# Mutating a nanobody against an Oceanospirillaceae DNA-binding protein

A leucine on one helix of the target, a DNA-binding protein from Oceanospirillaceae, meets three side chains of the starting nanobody at once. Around it lies a mixture of nonpolar, acidic and basic residues.

The target sequence is: MSTPLDRFLLLLEVEGVKLPWLEERTGIKRKRWATVKAGSVEMRAAETEALAKLWPEYGYWLATGEELPEAGQISPMTKREQKRLKPTPKAG

The starting nanobody is: QVQLVESGGGLVQAEGSLRLSCLVSGDVDDLLLVGWYRQAPGKQREFVARILGDDDKDYADSVRGRFTISKDNSKKTLYLQMGSLQPEDTAVYYCRLYYPSVYWGQGTQVTVSS

In silico complex, binder last:
């Protein structure tokens, strides 16, 4: 089972965002993000909430580890896969 | 189906070195996020090292400076170079794949004698 930290790490890697960018968008200091990323401190609800506000489509997954596609709730990996599989009109 | 198989464990003298390998087989294109954990007798499994993407590495404080994590995506192999080994490093070492799901290897025993 993935942990909240696992999901944060996956989000960082898939979205390709840097901690200074995350500080600017969330108001949470990059040193705090860095200690969470390193596992030196526990990830807290405030960090999860901040990430969910930036990416509302990941809120359910960040909290639970599960997707709810019928409600538009996916993971960063699912979003990346959907972009990779560009829609092509089917002739036939 | 994803399988992780560790190798390279064994008995080594204190201050010695070992290199662990973890072969990932199955339908995995890239080792997006992978790491090493260990479990000593009577203790909880603990984080050792992880690599995110190509070159972002995290280490537990207890191994920083002595252990080096690396990977070879073309071989789907994760490595842990362990140096300056101490008896306290004695444990079963597990590799962990974080994506597409959490997978664990069966573990490889590392025993460091004084």
């Amino acid at each position: 089972m993935s942990t909240p930290l696992d999901r944060f790490l996956l989000l960082l890697e898939v979205e390709g965002v840097k901690l200074p960018w995350l500080e600017e968008r969330t108001g949470i200091k990059r040193k705090r993000w860095a200690t969470v990323k390193a596992g030196s401190v526990e990830m807290r609800a405030a960090e999860t909430e901040a990430l969910a506000k930036l990416w509302p489509e990941y809120g359910y997954w960040l909290a639970t580890g599960e997707e709810l596609p019928e409600a538009g709730q996916i993971s960063p990996m699912t979003k990346r896969e959907q972009k990779r599989l560009k829609p092509t009109p089917k002739a036939g | 189906q994803v399988q992780l198989v560790e190798s390279g464990g064994g008995l080594v003298q204190a201050e010695g070195s070992l290199r662990l390998s973890c072969l990932v087989s199955g339908d995995v294109d890239d080792l997006l996020l992978v790491g090493w954990y260990r479990q000593a007798p009577g203790k909880q499994r603990e984080f050792v090292a992880r690599i995110l993407g190509d070159d972002d590495k995290d280490y537990a404080d207890s191994v920083r400076g002595r252990f080096t994590i690396s990977k070879d995506n073309s071989k789907k192999t994760l490595y842990l170079q362990m140096g300056s080994l101490q008896p306290e490093d004695t444990a079963v070492y597990y590799c962990r794949l974080y994506y597409p799901s959490v997978y664990w290897g069966q573990g490889t025993q590392v025993t460091v004698s004084s």

Every structure here is computed, and every effect comes from comparing predicted interfaces, with nothing measured. Each variant is made from the parent, the best design so far. Residues are the binder's unless marked as the target's, and numbering is sequential along each chain, with no antibody scheme.

1. Is any binding penalty predicted for histidine in place of Gly53, which grazes target Glu13, together with aspartate in place of Tyr99, which rests on target Met77? Yes, a large one. The variant has no reliable bound arrangement. Histidine may crowd CDR2, or aspartate may suit the nonpolar methionine poorly, but the two effects cannot be separated.

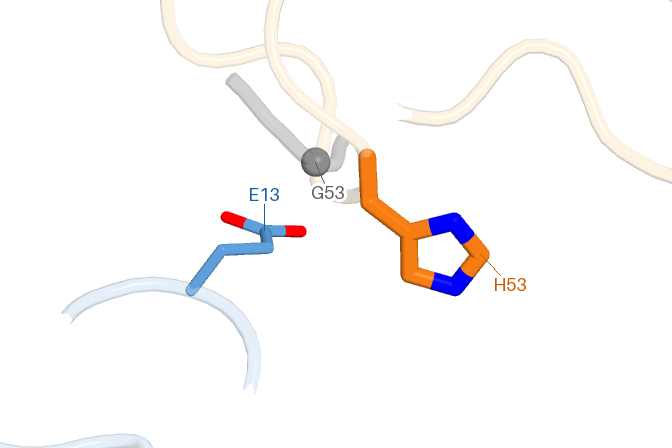
Histidine in place of Gly53 beside target Glu13, with the old side chain gray, the new one orange and the target blue. The close-ups each come from a single predicted structure, whose polar contacts are dashed; only those that persist from model to model count as bonds in the text.

2. How would aspartate in place of Arg50, which lies against target Leu9, change engagement with the target? It greatly weakens predicted engagement, and the nanobody cannot be placed with confidence. Arginine has a long hydrocarbon stem that can cover a leucine. Aspartate both shortens the side chain and reverses its charge, and either could matter.

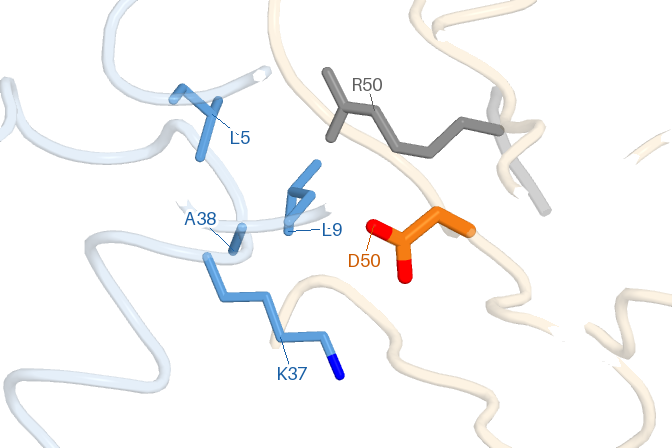
Aspartate in place of Arg50, with target Leu5, Leu9, Lys37 and Ala38.

3. Leu52 also touches target Leu9. Is it true that glutamate in its place would impair recognition? True, predicted recognition is impaired. Glu52 forms a salt bridge with target Lys37, while Asp56 trades that lysine for target Lys18 and comes near the like charge of target Glu13. The reshuffled bridges probably fail to repay the lost nonpolar contact.

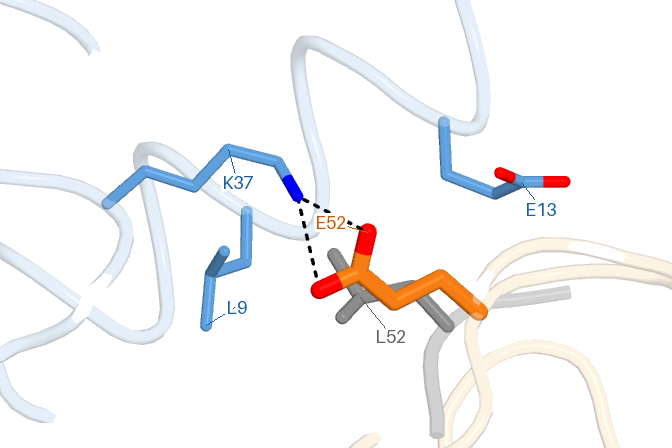
Glutamate in place of Leu52, with target Leu9, Glu13 and Lys37.

4. Take phenylalanine in place of Leu52, a neighbour of target Leu9, and serine in place of Asp58, which pairs with target Lys37. Is the target held more firmly than by the parent? No, it is predicted to be held far less firmly. No dependable complex emerges, so contacts cannot show whether the added bulk, the removed charge or both are responsible.

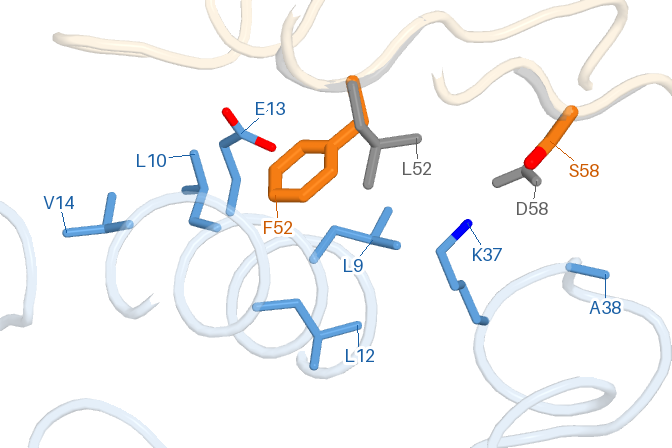
Phenylalanine in place of Leu52 and serine in place of Asp58, laid onto the parent's pose near target Leu9, Glu13 and Lys37.

5. Does serine in place of Arg50, on target Leu9, carry a binding penalty? Yes, a heavy one is predicted, and the binder's position is uncertain. Serine is neutral, so charge reversal alone is unlikely to explain variant 2. The loss of arginine's reach or positive charge fits both results.

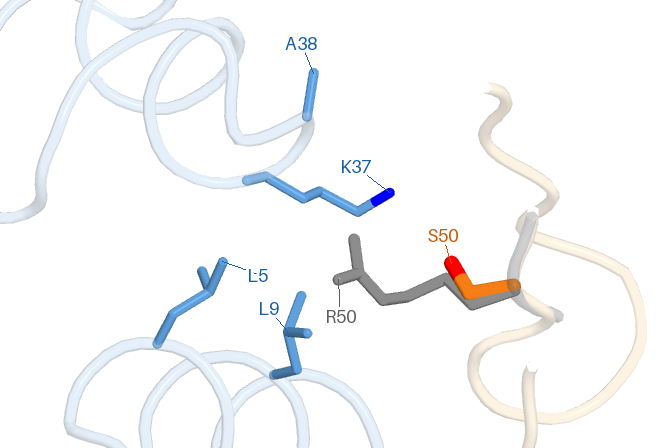
Serine in place of Arg50, laid onto the parent's pose near target Leu9, Lys37 and Ala38.

6. Leu33 in CDR1 covers target Leu9 and Leu10. What would lysine in its place do to engagement? It sharply weakens modelled engagement, leaving no trustworthy pose. A likely reason is that burying a charge against two leucines strips away its water and offers no partner in return.

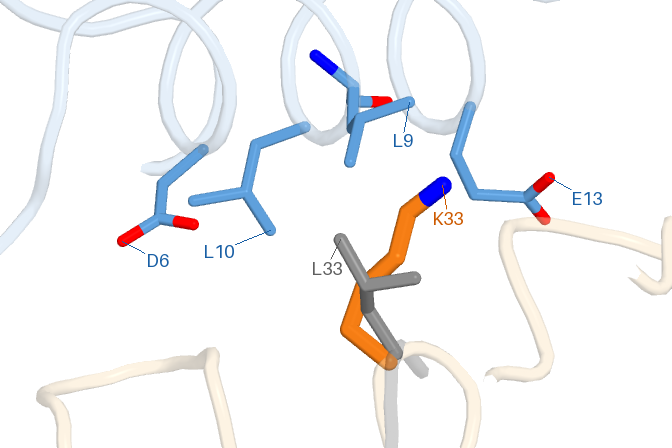
Lysine in place of Leu33, laid onto the parent's pose near target Asp6, Leu9, Leu10 and Glu13.

7. Valine in place of Tyr98, which leans on target Asp6, would impair recognition: true? Not true; predicted recognition improves, and this variant becomes the parent. Val98 keeps the same contact, while Leu32 gains target Leu10, Leu33 gains target Asp6 and Leu52 gains target Glu13. Tyr99 leaves target Met77. The smaller side chain may let the binder's leucines settle closer to the helix.

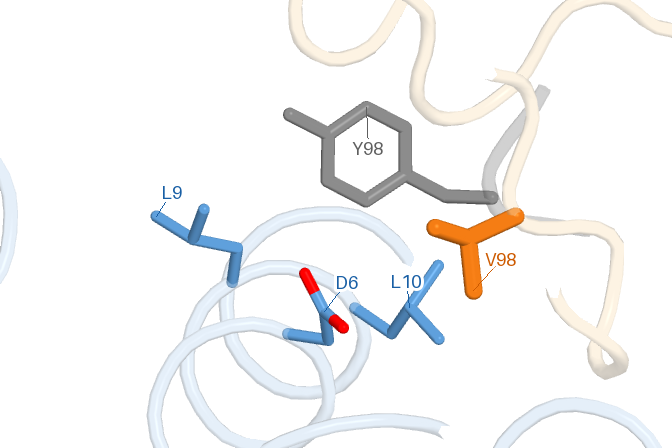
Valine in place of Tyr98, with target Asp6, Leu9 and Leu10.

8. Asp56 forms a salt bridge with target Lys37. Does serine in its place leave the target more firmly bound? No, less firmly, by prediction. Ser56 only brushes the lysine, and Asp58 loses its bridge to it too. Elsewhere, Asp29 and Asp30 pair with target Arg84 and Arg80, respectively, and Leu32 meets target Met77. These gains apparently do not offset losing both bridges to the lysine in this parent.

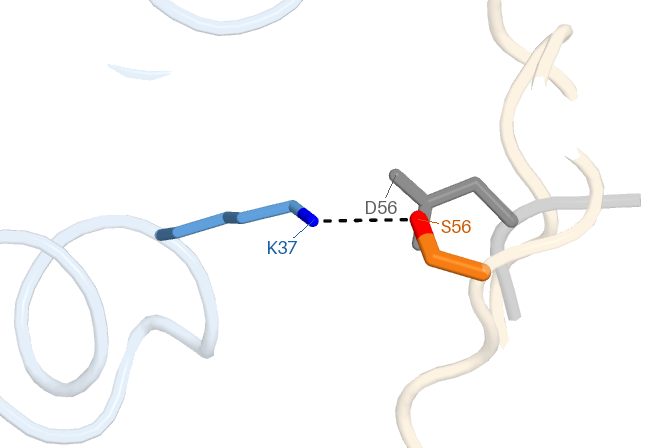
Serine in place of Asp56, with target Lys37.

9. Is there a binding penalty for tryptophan in place of Asp58, the other partner of target Lys37? None is predicted, and no bonus either, so the parent stays. Trp58 lies against target Ala38 and hydrogen bonds to its backbone. Asp29 pairs with target Arg84, and Leu32 and Tyr99 reach target Met77. The salt bridge at position 58 seems replaceable by other contacts.

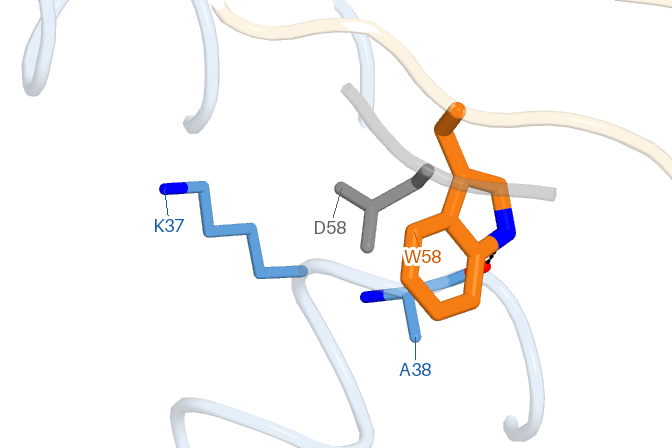
Tryptophan in place of Asp58, with target Lys37 and Ala38.

10. In this parent, Arg50 touches target Leu9 and hydrogen bonds to the backbone of target Lys37. How would alanine in its place change engagement? Computed engagement becomes much weaker. Ala50 makes no lasting target contact, and Asp58 loses its bridge to target Lys37, although Tyr99 regains target Met77. Like aspartate and serine, alanine is probably too short to do either of arginine's jobs.

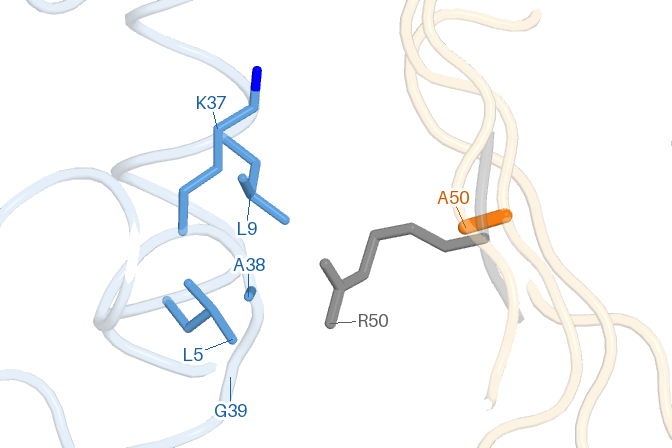
Alanine in place of Arg50, with target Leu9, Lys37 and Ala38.

11. Consider aspartate in place of Arg50, which contacts target Leu9 and Lys37, with asparagine in place of Arg96, which forms a salt bridge with target Asp6. Is it true that recognition would suffer? True, predicted recognition suffers severely, and no convincing complex forms. Asp50 alone is very damaging in variant 2, so this pair says little about Arg96 itself.

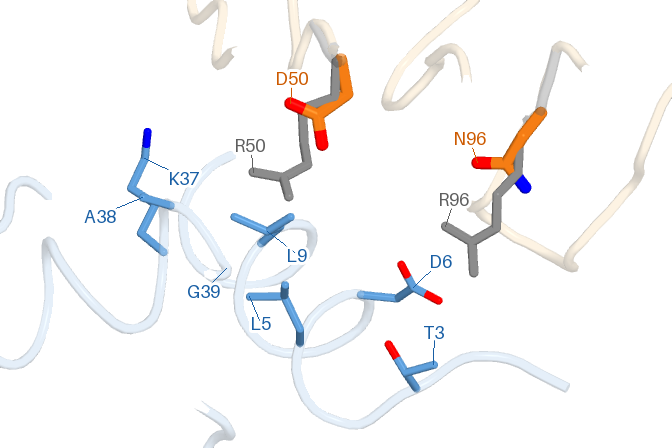
Aspartate in place of Arg50 and asparagine in place of Arg96, laid onto the parent's pose near target Asp6, Leu9 and Lys37.

12. Val34 has no persistent contact with the target. Might isoleucine in its place give a firmer hold than the parent's? No, the predicted hold is about as firm, and the mutation is not kept. Ile34 also stays out of the interface, which presumably explains why an extra carbon matters so little.

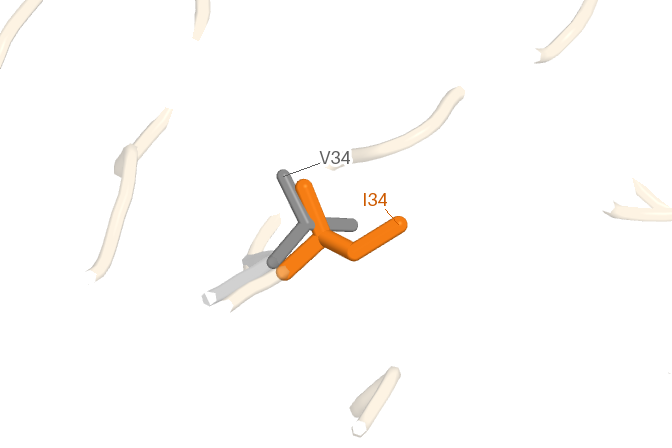
Isoleucine in place of Val34, with no target residue near enough to draw.

13. Does binding pay a penalty for isoleucine in place of Val98, which sits against target Asp6? Yes, the predicted penalty is large. Ile98 keeps that contact and adds target Leu10. Asp29 and Asp30 bridge to target Arg84 and Arg80, but Asp29 nears the like charge of target Glu81, and Asp58 loses its bridge to target Lys37. Valine outperforms both tyrosine and isoleucine, suggesting limited room, though the contacts do not explain so large a drop.

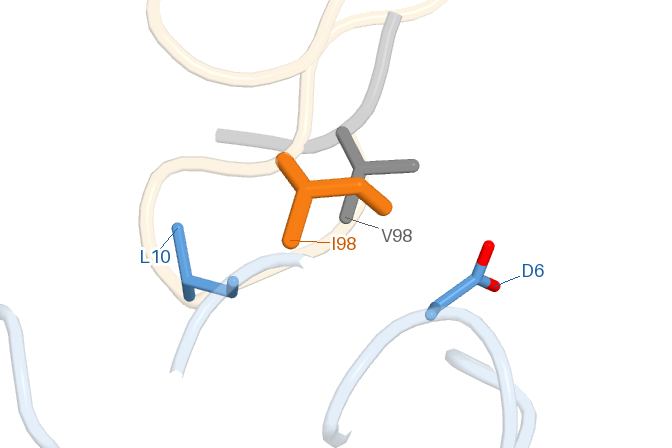
Isoleucine in place of Val98, with target Asp6 and Leu10.

14. Leu52 now spans target Leu9 and Glu13. How does engagement respond to phenylalanine in its place, with no other mutation? It is predicted to weaken greatly. Yet Phe52 keeps both contacts and adds target Lys37, Asp54 gains a backbone hydrogen bond to target Glu13, and Asp29 and Asp30 pair with target Arg84 and Arg80. These contacts do not account for the loss; perhaps the rigid ring fits less comfortably than leucine.

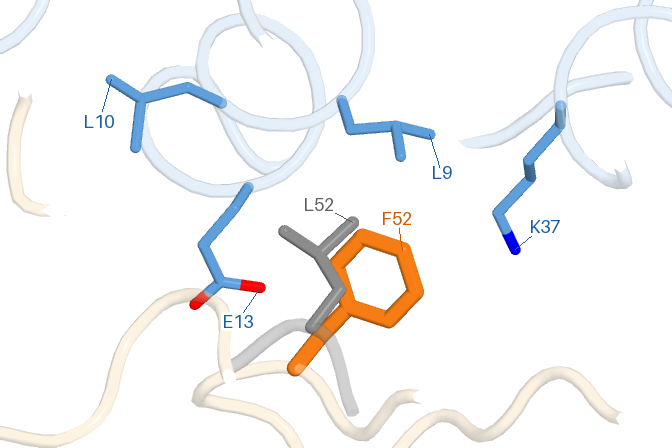
Phenylalanine in place of Leu52, with target Leu9, Leu10, Glu13 and Lys37.

15. Pro100 in CDR3 only skims target Ser2 and Met77. Phenylalanine in its place would impair recognition: true? Not true; recognition is predicted to improve, and this variant becomes the parent, retaining Val98. Phe100 presses against target Met77, plausibly helping because aromatic rings pair well with methionine's nonpolar, sulfur-bearing side chain. Asp29 and Asp30 bridge to target Arg84 and Arg80, Asp29 nears target Glu81, and Asp58 loses its bridge to target Lys37. The same shifts occur in variant 13, making the ring the likelier cause.

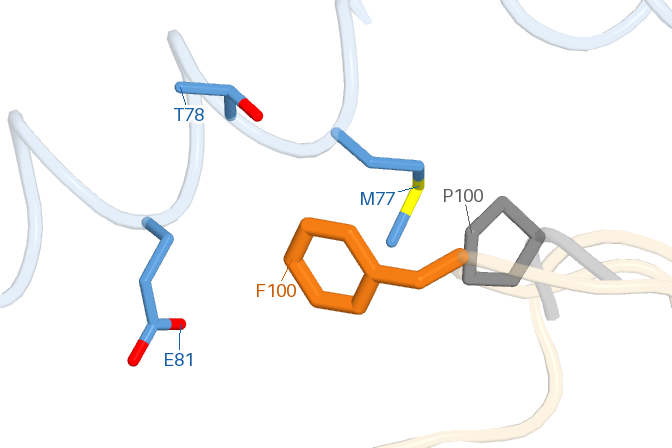
Phenylalanine in place of Pro100, with target Met77, Thr78 and Glu81.

16. Asp29 now pairs with target Arg84 while lying near the negative charge of target Glu81. Would proline in its place leave the target bound more firmly? No, about as firmly in the prediction, so the parent stays. Pro29 hardly reaches either residue, Tyr99 gains a hydrogen bond to target Glu81, and Leu32 leaves target Met77. Removing an attraction and a repulsion together may roughly cancel out.

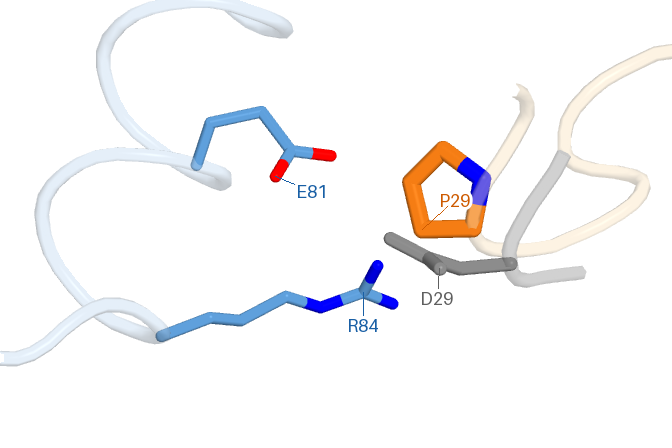
Proline in place of Asp29, with target Glu81 and Arg84.

17. Any binding penalty from tryptophan in place of Leu32, which in this parent lies against target Met77 and Arg80? Yes, a penalty is expected. Trp32 touches target Leu10, Val14 and Met77, but Leu33 loses target Leu10, Tyr99 loses target Met77 and Asp29 loses its bridge to target Arg84. The large ring seems to make its contacts at its neighbours' expense.

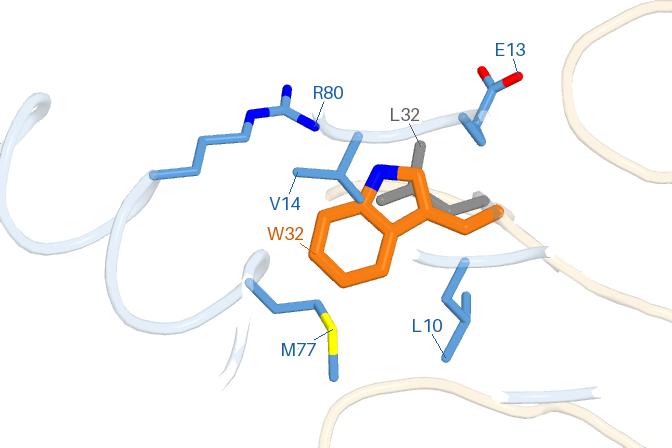
Tryptophan in place of Leu32, with target Leu10, Val14, Met77 and Arg80.

18. Asp55 has no stable target contact, and Asp58 now only grazes target Lys37 and Ala38. How would glycine in place of Asp55 and alanine in place of Asp58 change engagement? They strengthen predicted engagement, and both pass into the new parent. Gly55 still has no stable contact, and Ala58 just brushes target Ala38. Gly53 and Asp54 gain backbone hydrogen bonds to target Glu13, despite Asp54's like charge. Leu33 and Val98 lose target Leu10, and Asp56 loses its bridge to target Lys37. A more flexible, less acidic CDR2 may approach the glutamate more easily, but neither mutation can be credited alone.

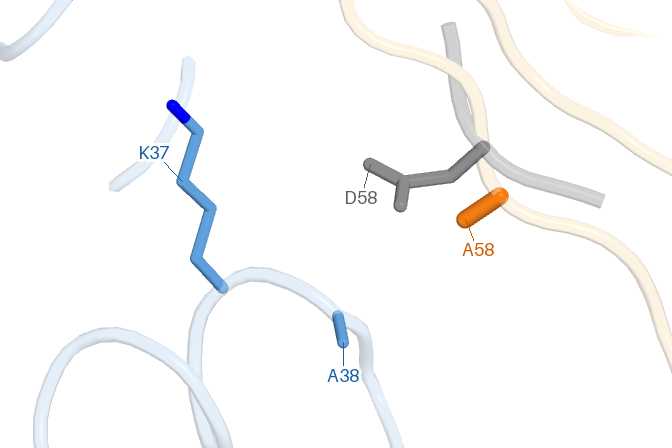
Alanine in place of Asp58, with target Lys37 and Ala38.

19. Take isoleucine in place of Leu52, on target Leu9 and Glu13, and asparagine in place of Tyr99, on target Met77. Is the target bound more firmly than by the parent? No, the modelled hold is less firm. Ile52 adds target Leu10, while Asn99 scarcely reaches target Leu10 and Met77. Leu33 regains target Leu10, Asp56 recovers its bridge to target Lys37 and Phe100 meets target Thr78. However, Leu32 leaves target Met77, and both backbone hydrogen bonds to target Glu13 disappear. Those losses may outweigh the gains, and either mutation could be responsible.

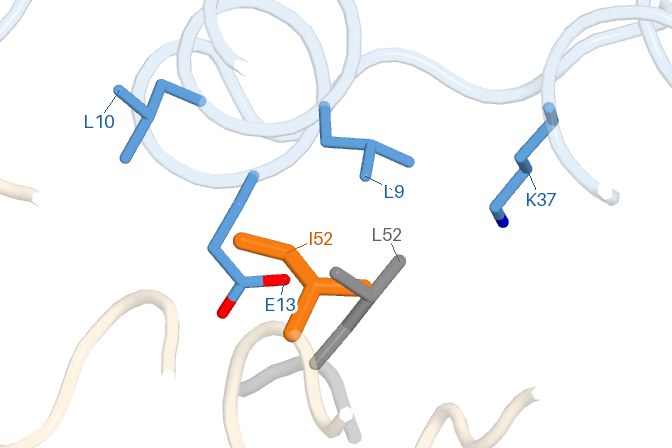
Isoleucine in place of Leu52, with target Leu9, Leu10, Glu13 and Lys37.

The best design overall is variant 18, with glycine in place of Asp55, alanine in place of Asp58, valine in place of Tyr98 and phenylalanine in place of Pro100. Its interface is modelled with confidence, and it is predicted to bind far better than the starting nanobody.

Its sequence is: QVQLVESGGGLVQAEGSLRLSCLVSGDVDDLLLVGWYRQAPGKQREFVARILGDGDKAYADSVRGRFTISKDNSKKTLYLQMGSLQPEDTAVYYCRLVYFSVYWGQGTQVTVSS

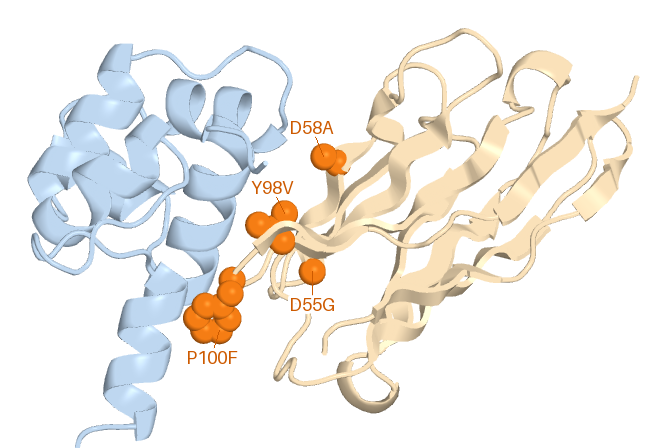
The whole final complex, with the target pale blue, the binder pale orange and the side chains that differ from the start as orange spheres.

Against this target, the predictions favor leucines at binder positions 32, 33 and 52, covering the helix that carries target Leu9, Leu10 and Glu13. They strongly favor arginine at 50, which reaches both target Leu9 and the backbone of target Lys37. In CDR3 they favor a compact valine at 98 against target Asp6 and an aromatic ring at 100 against target Met77. Arg96 pairs with target Asp6 and Tyr99 touches target Met77, though neither is tested alone.

Around this core, the predictions favor glycine at 55 and alanine at 58 as a pair, and aspartate over serine at 56, while positions 29, 34 and 58 each tolerate the single mutation tried. They disfavor short side chains at 50, lysine at 33, glutamate at 52 and extra bulk at 32, 52 or 98, even where that bulk adds contacts.